The binder covers a largely hydrophobic face of the chaperone NapD from Aeromonadaceae, a surface built mostly of strands and bordered by loops. The binder is a 73-residue minibinder that lays its first and third helices across this face.

Target sequence: MTEHEWHVASLVVYCRPEHMQAAMDAITRLEGVEVPVSSDQGKLVVAIEGPSKRGVVDAIDRIALLDGILSTTLIYHEFAELEAGEEQQ

Starting binder: MRELLRIAYRETMKLIGFAHVLKGVSDEEAIKSLKEKVRKVFEDFMSKPELTFSDFKEMLHQMLRLLFEFFNN

Predicted structure:
């Protein structure tokens, strides 16, 4: 039986400083997304986690579409399978 | 489950490296102290005989909080 995955990803986001607070607010509302580091120069370090690659990609795409976002750069993406034998059966 | 905790630890250490450069932190001893705190959290969780998904989430949350408190401007 194939078990599902858990993904962990991180990216650096550059945004216009005047848009940064609104962008951070929108980013932190996304499920499984946090902003552990930010700078007043519009540079954000964003951490994403979730059960699928599609969910991670969707979150990145939603971030990239926010007003004032200049770039997103994926710096880490790994996943692990959740162990078989858990109560999922 | 131990693999997932290792992934989170590696991610956190990589984030410290990027944040160190992004924020221009010149105090190398403070960065070393932060890394040691994160390593301690990782070692404490990994010392448990059994690990759950809740342990992973808690560990990651603690590590990211340490980063937030350290790099907060």
């Amino acid at each position: 039986m194939t078990e599902h995955e858990w993904h962990v990803a991180s990216l650096v986001v550059y945004c216009r400083p005047e848009h940064m607070q609104a962008a951070m607010d929108a980013i932190t509302r996304l499920e499984g997304v946090e902003v552990p580091v930010s700078s007043d120069q519009g540079k954000l370090v964003v951490a994403i986690e979730g059960p699928s690659k599609r969910g991670v990609v969707d979150a990145i795409d939603r971030i990239a579409l926010l007003d004032g976002i200049l770039s997103t750069t994926l710096i880490y993406h790994e996943f692990a399978e959740l162990e078989a034998g858990e109560e999922q059966q | 489950m131990r693999e997932l905790l290792r992934i989170a630890y590696r991610e956190t250490m990589k984030l410290i490296g990027f944040a160190h450069v992004l924020k221009g932190v010149s105090d190398e001893e403070a960065i070393k102290s932060l890394k040691e705190k994160v390593r301690k959290v990782f070692e404490d969780f990994m010392s448990k005989p059994e690990l759950t998904f809740s342990d992973f989430k808690e560990m990651l949350h603690q590590m990211l909080r340490l980063l937030f408190e350290f790099f907060n401007n």

Nothing here is measured at the bench: the structures and all effects on binding are a model's predictions.

## Design 1: F71Y

Binder F71, in helix 3, rests against target V37. Is F71Y likely to make the binder stickier than the starting design?

Prediction: No, likely far less sticky. The model finds no convincing placement for this variant. Tyrosine adds only a hydroxyl, which may be costly to bury beside a valine.

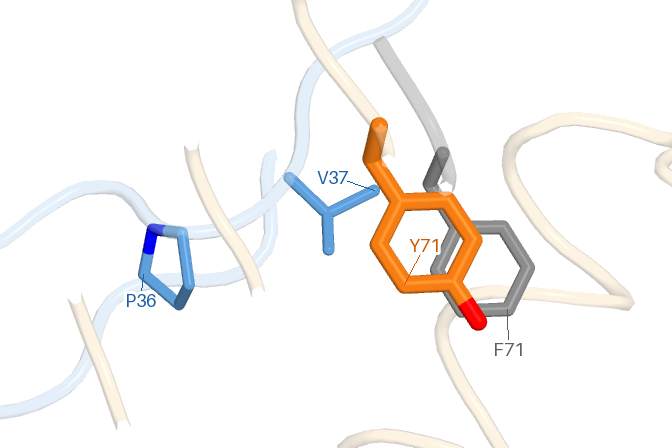
F71Y, with the old side chain in gray, the new one in orange, and target P36 and V37 in blue. Only one of the repeated predictions is pictured each time, with dashes for its possible hydrogen bonds; only those that persist from model to model count as bonds in the text.

## Design 2: A19Y

Binder A19 meets the same target V37 from helix 1. True or false: with A19Y, the binder no longer binds as well as the starting design.

Prediction: True, it binds far less well. No reliable complex emerges, perhaps because a space that suits a methyl group cannot take a ring.

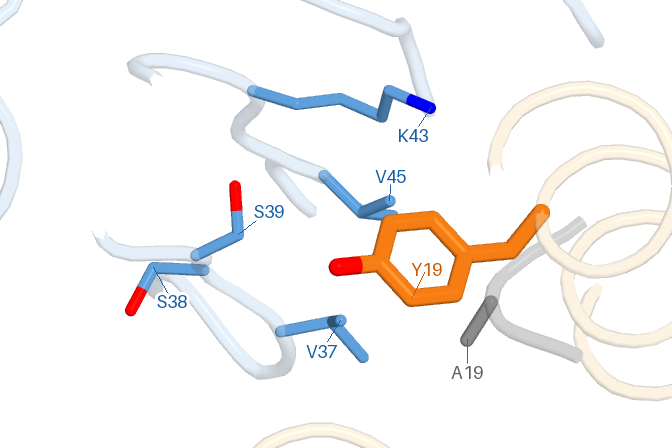
A19Y among target V37, S39, K43 and V45.

## Design 3: F53L

Binder F53, in helix 3, lies against target W6 and L82. Good or bad for binding: F53L?

Prediction: Bad, so the starting design stays. The bound arrangement becomes uncertain. Leucine is hydrophobic too, but probably cannot replace a broad ring against tryptophan.

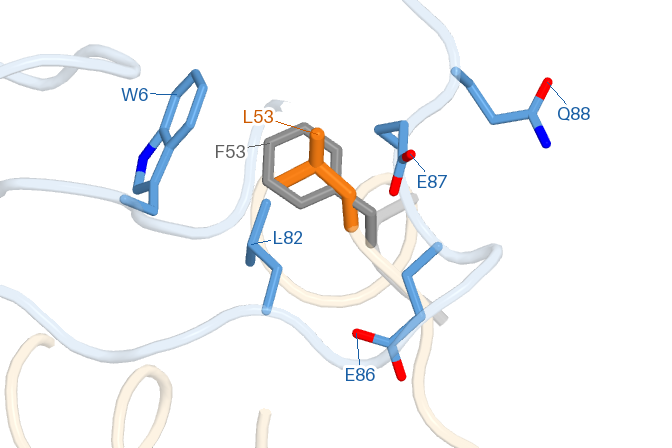
F53L beside target W6 and L82.

## Design 4: F18V

Binder F18, in helix 1, contacts target V12 and I75. What does F18V do to the strength of the complex?

Prediction: It strengthens it, and F18V is carried forward. Valine keeps only the I75 contact, so the contacts alone do not explain the gain. The ring may have crowded the helix against the strands.

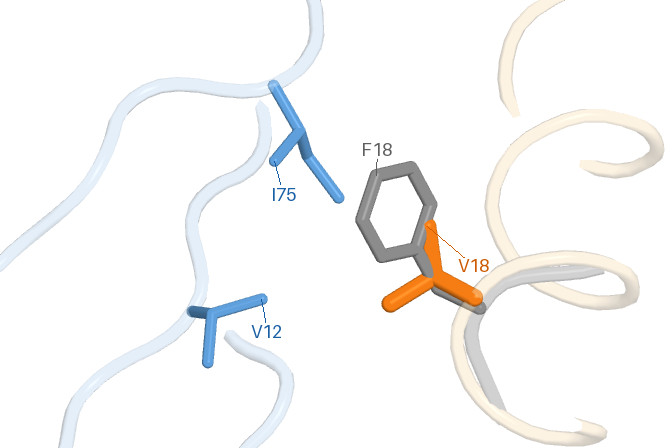
F18V with target V12 and I75.

## Design 5: L22I

In the best design so far, binder L22 of helix 1 leans on target V12. Does L22I cost us anything in binding?

Prediction: No, it gains binding, and L22I joins F18V. Isoleucine touches both V12 and K43 of the target. Its earlier branch point plausibly fits better between the valine and the lysine's hydrocarbon stem.

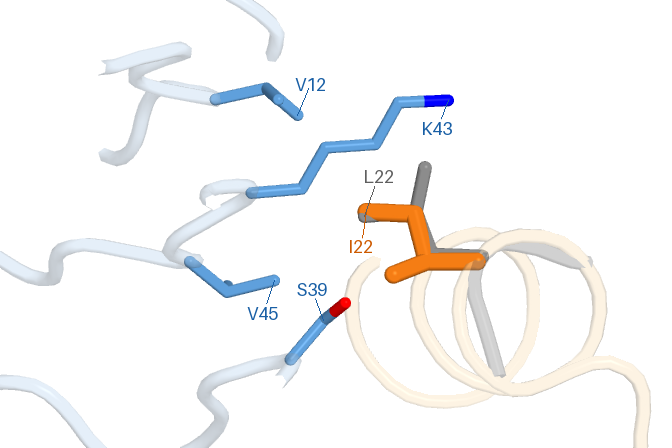
L22I near target V12, S39, K43 and V45.

## Design 6: F53L

With those two changes in place, binder F53 touches target W6, L82 and E87. Is F53L likely to make this binder stickier?

Prediction: No, likely far less sticky than the best design so far. Again the model cannot settle on a complex. A loss in both backgrounds suggests that the ring's size or flatness matters.

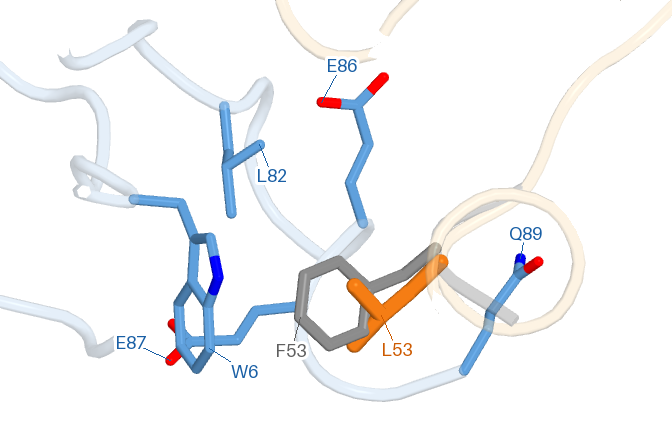
F53L laid onto the earlier design's pose, near target W6, L82 and E87.

## Design 7: L15V

Binder L15, in helix 1, reaches target S10 and V45. True or false: with L15V, binding falls short of the best design so far.

Prediction: True, it binds less well. Valine holds on to V45 but loses S10, presumably because it is a carbon shorter.

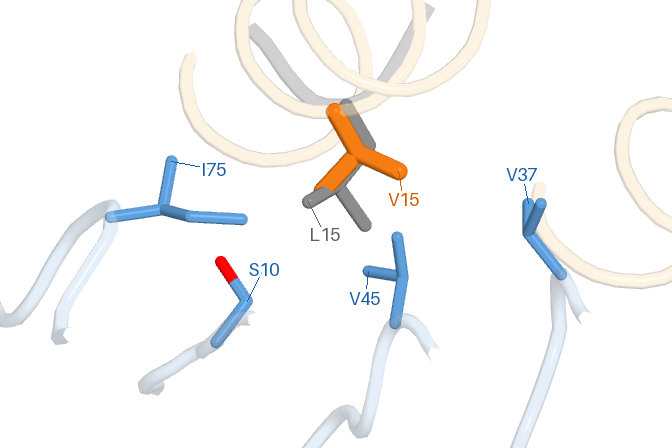
L15V with target S10, V45 and I75.

## Design 8: I22V

Binder I22 sits against target V12 and K43. Good or bad for binding: I22V?

Prediction: Very bad. Valine retains K43 and gives up V12. Both side chains branch at the same carbon, so isoleucine's extra reach seems to matter as well as its shape.

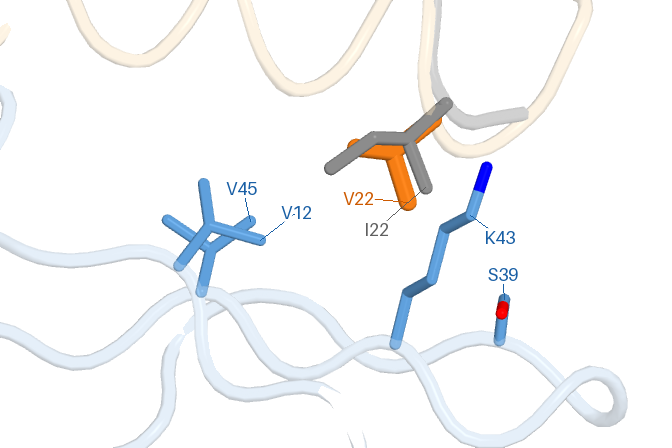
I22V beside target V12 and K43.

## Design 9: R10G

Binder R10, in helix 1, lies along target Y76. What does R10G do to the strength of the complex?

Prediction: It weakens it. Glycine hardly grazes Y76. The likely costs are an uncovered tyrosine ring and a more flexible helix.

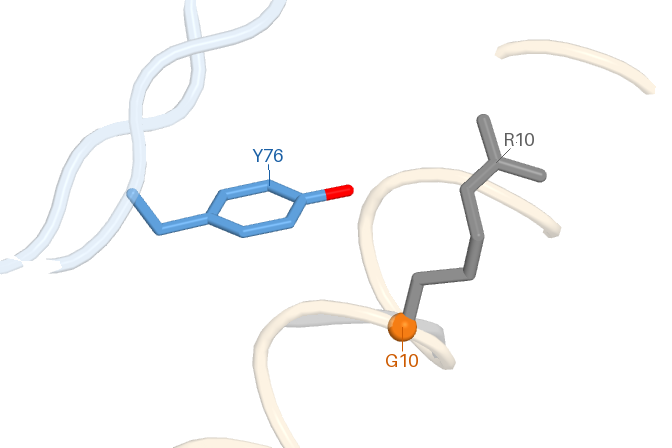
R10G next to target Y76.

## Design 10: S54T

Binder S54, in helix 3, only brushes Q89 at the end of the target chain. Does S54T cost us any binding?

Prediction: Yes, some binding is lost. Threonine makes no lasting contact with the target. Losing so faint a contact explains little, though threonine's branch may also sit poorly in the helix.

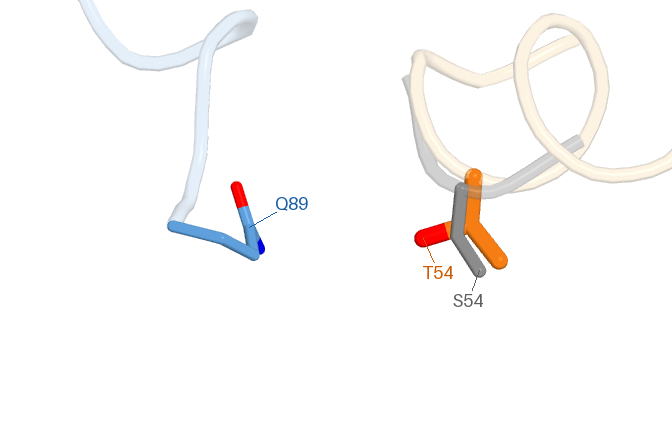
S54T with target Q89.

## Design 11: R10F

We return to binder R10 and its partner, target Y76. Is R10F likely to make the binder stickier?

Prediction: No, likely much less sticky, so arginine stays. There is no dependable structure to inspect. Since glycine also loses, the position may need a long, flexible side chain with a charged tip.

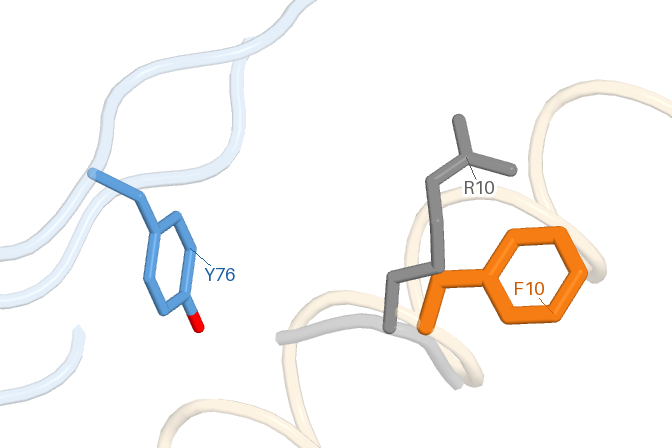
R10F beside target Y76.

## Design 12: F68K

Binder F68, in helix 3, makes light contact with target loop residues V35 and P36. True or false: with F68K, binding drops below that of the best design so far.

Prediction: False; it binds about as well, though the change is not kept. Lysine rests on P36 and forms a salt bridge with target E34, which binder L64 now touches too. An exposed salt bridge may gain little because water competes for both charges.

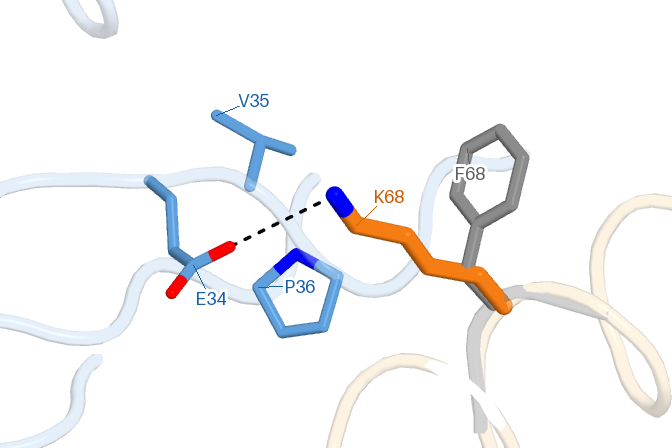
F68K with target E34, V35 and P36.

## Design 13: I22R

Binder I22 still spans target V12 and K43. Good or bad for binding: I22R?

Prediction: Very bad. The model cannot place the binder with any certainty. A positive charge probably suits neither the hydrophobic V12 nor the positive K43.

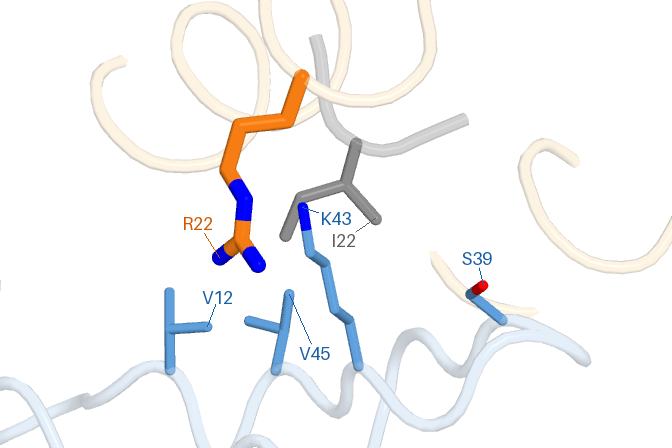
I22R laid onto the earlier design's pose, near target V12 and K43.

## Design 14: I22D

Now take the opposite charge where binder I22 meets target V12 and K43. What does I22D do to the strength of the complex?

Prediction: It weakens it greatly, and isoleucine stays. No trustworthy arrangement appears. Aspartate could in principle pair with lysine, but the loss with either charge suggests that this spot needs hydrocarbon.

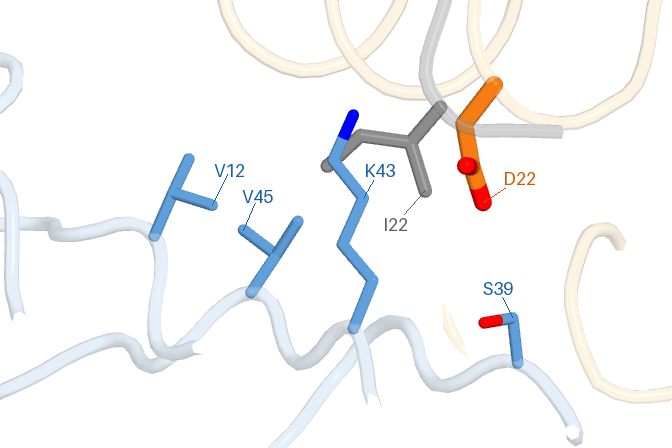
I22D among target V12, S39, K43 and V45.

## Design 15: L4Y

Binder L4, early in helix 1, nestles against target W6 and A80. Does L4Y cost us anything in binding?

Prediction: Yes, a great deal is lost. The binder's position becomes unclear. A rigid ring with a polar tip may simply be too large for this niche.

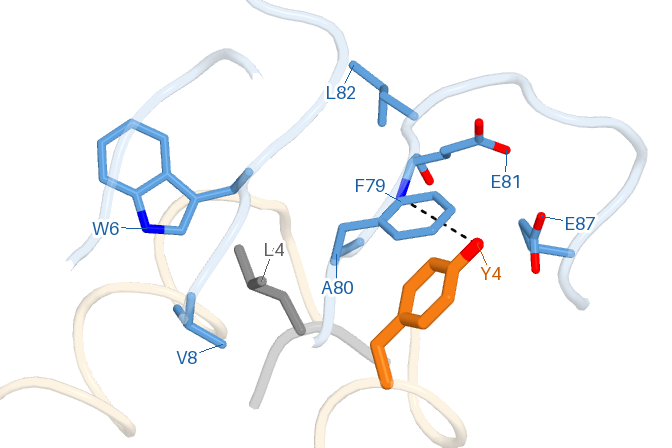
L4Y near target W6, V8, A80 and L82.

## Design 16: L60R

Binder L60, in helix 3, scarcely reaches target E49. Is L60R likely to make the binder stickier?

Prediction: Yes, likely far stickier, and the change is kept. Arginine lies along E49, forms a salt bridge with it, and hydrogen-bonds to the backbone of target I48. Elsewhere, binder S54 gains hydrogen bonding to the backbone of target Q89, while binder E11 loses its packing against target S10 but keeps the hydrogen bond. The gain probably comes from replacing a nearly idle leucine with a side chain that complements both an acid and the strand's backbone.

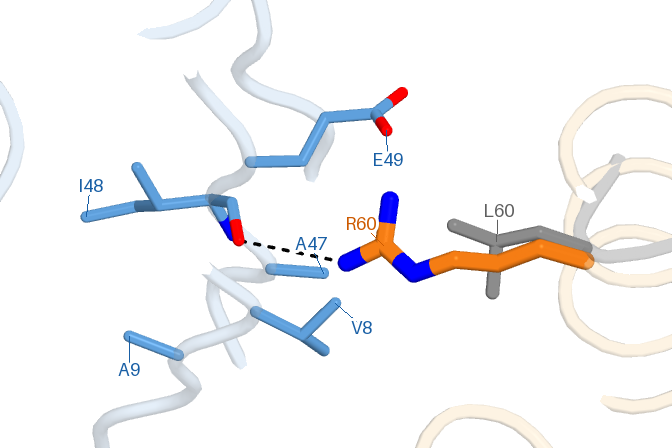
L60R with target A47, I48 and E49.

## The best design and what the target wants

The best design overall is F18V+L22I+L60R, confidently modelled and predicted to bind far better than the start.

Final binder: MRELLRIAYRETMKLIGVAHVIKGVSDEEAIKSLKEKVRKVFEDFMSKPELTFSDFKEMRHQMLRLLFEFFNN

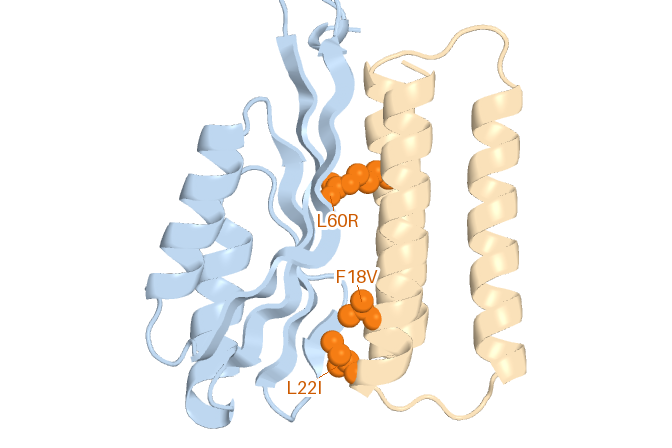
The whole final complex, with the target pale blue, the binder pale orange, and the side chains of F18V+L22I+L60R as orange spheres.

Along binder helix 1, the predictions favor hydrophobic side chains of closely matched size: leucine at 4 against target W6 and A80, leucine at 15 reaching target S10 and V45, valine at 18 on target I75, alanine at 19 on target V37, and isoleucine at 22 between target V12 and K43. They also favor arginine at 10 along target Y76.

Along helix 3, they favor phenylalanine at 53 against target W6 and L82, phenylalanine at 71 on target V37, serine at 54 near target Q89, and arginine at 60 to engage target E49 and the I48 backbone. Position 68 accepts phenylalanine or lysine, so a new salt bridge does not guarantee a predicted gain.

The predictions argue against tyrosine at binder positions 4, 19 and 71, smaller side chains at 15, 22 and 53, either charge at 22, glycine or phenylalanine at 10, and threonine at 54.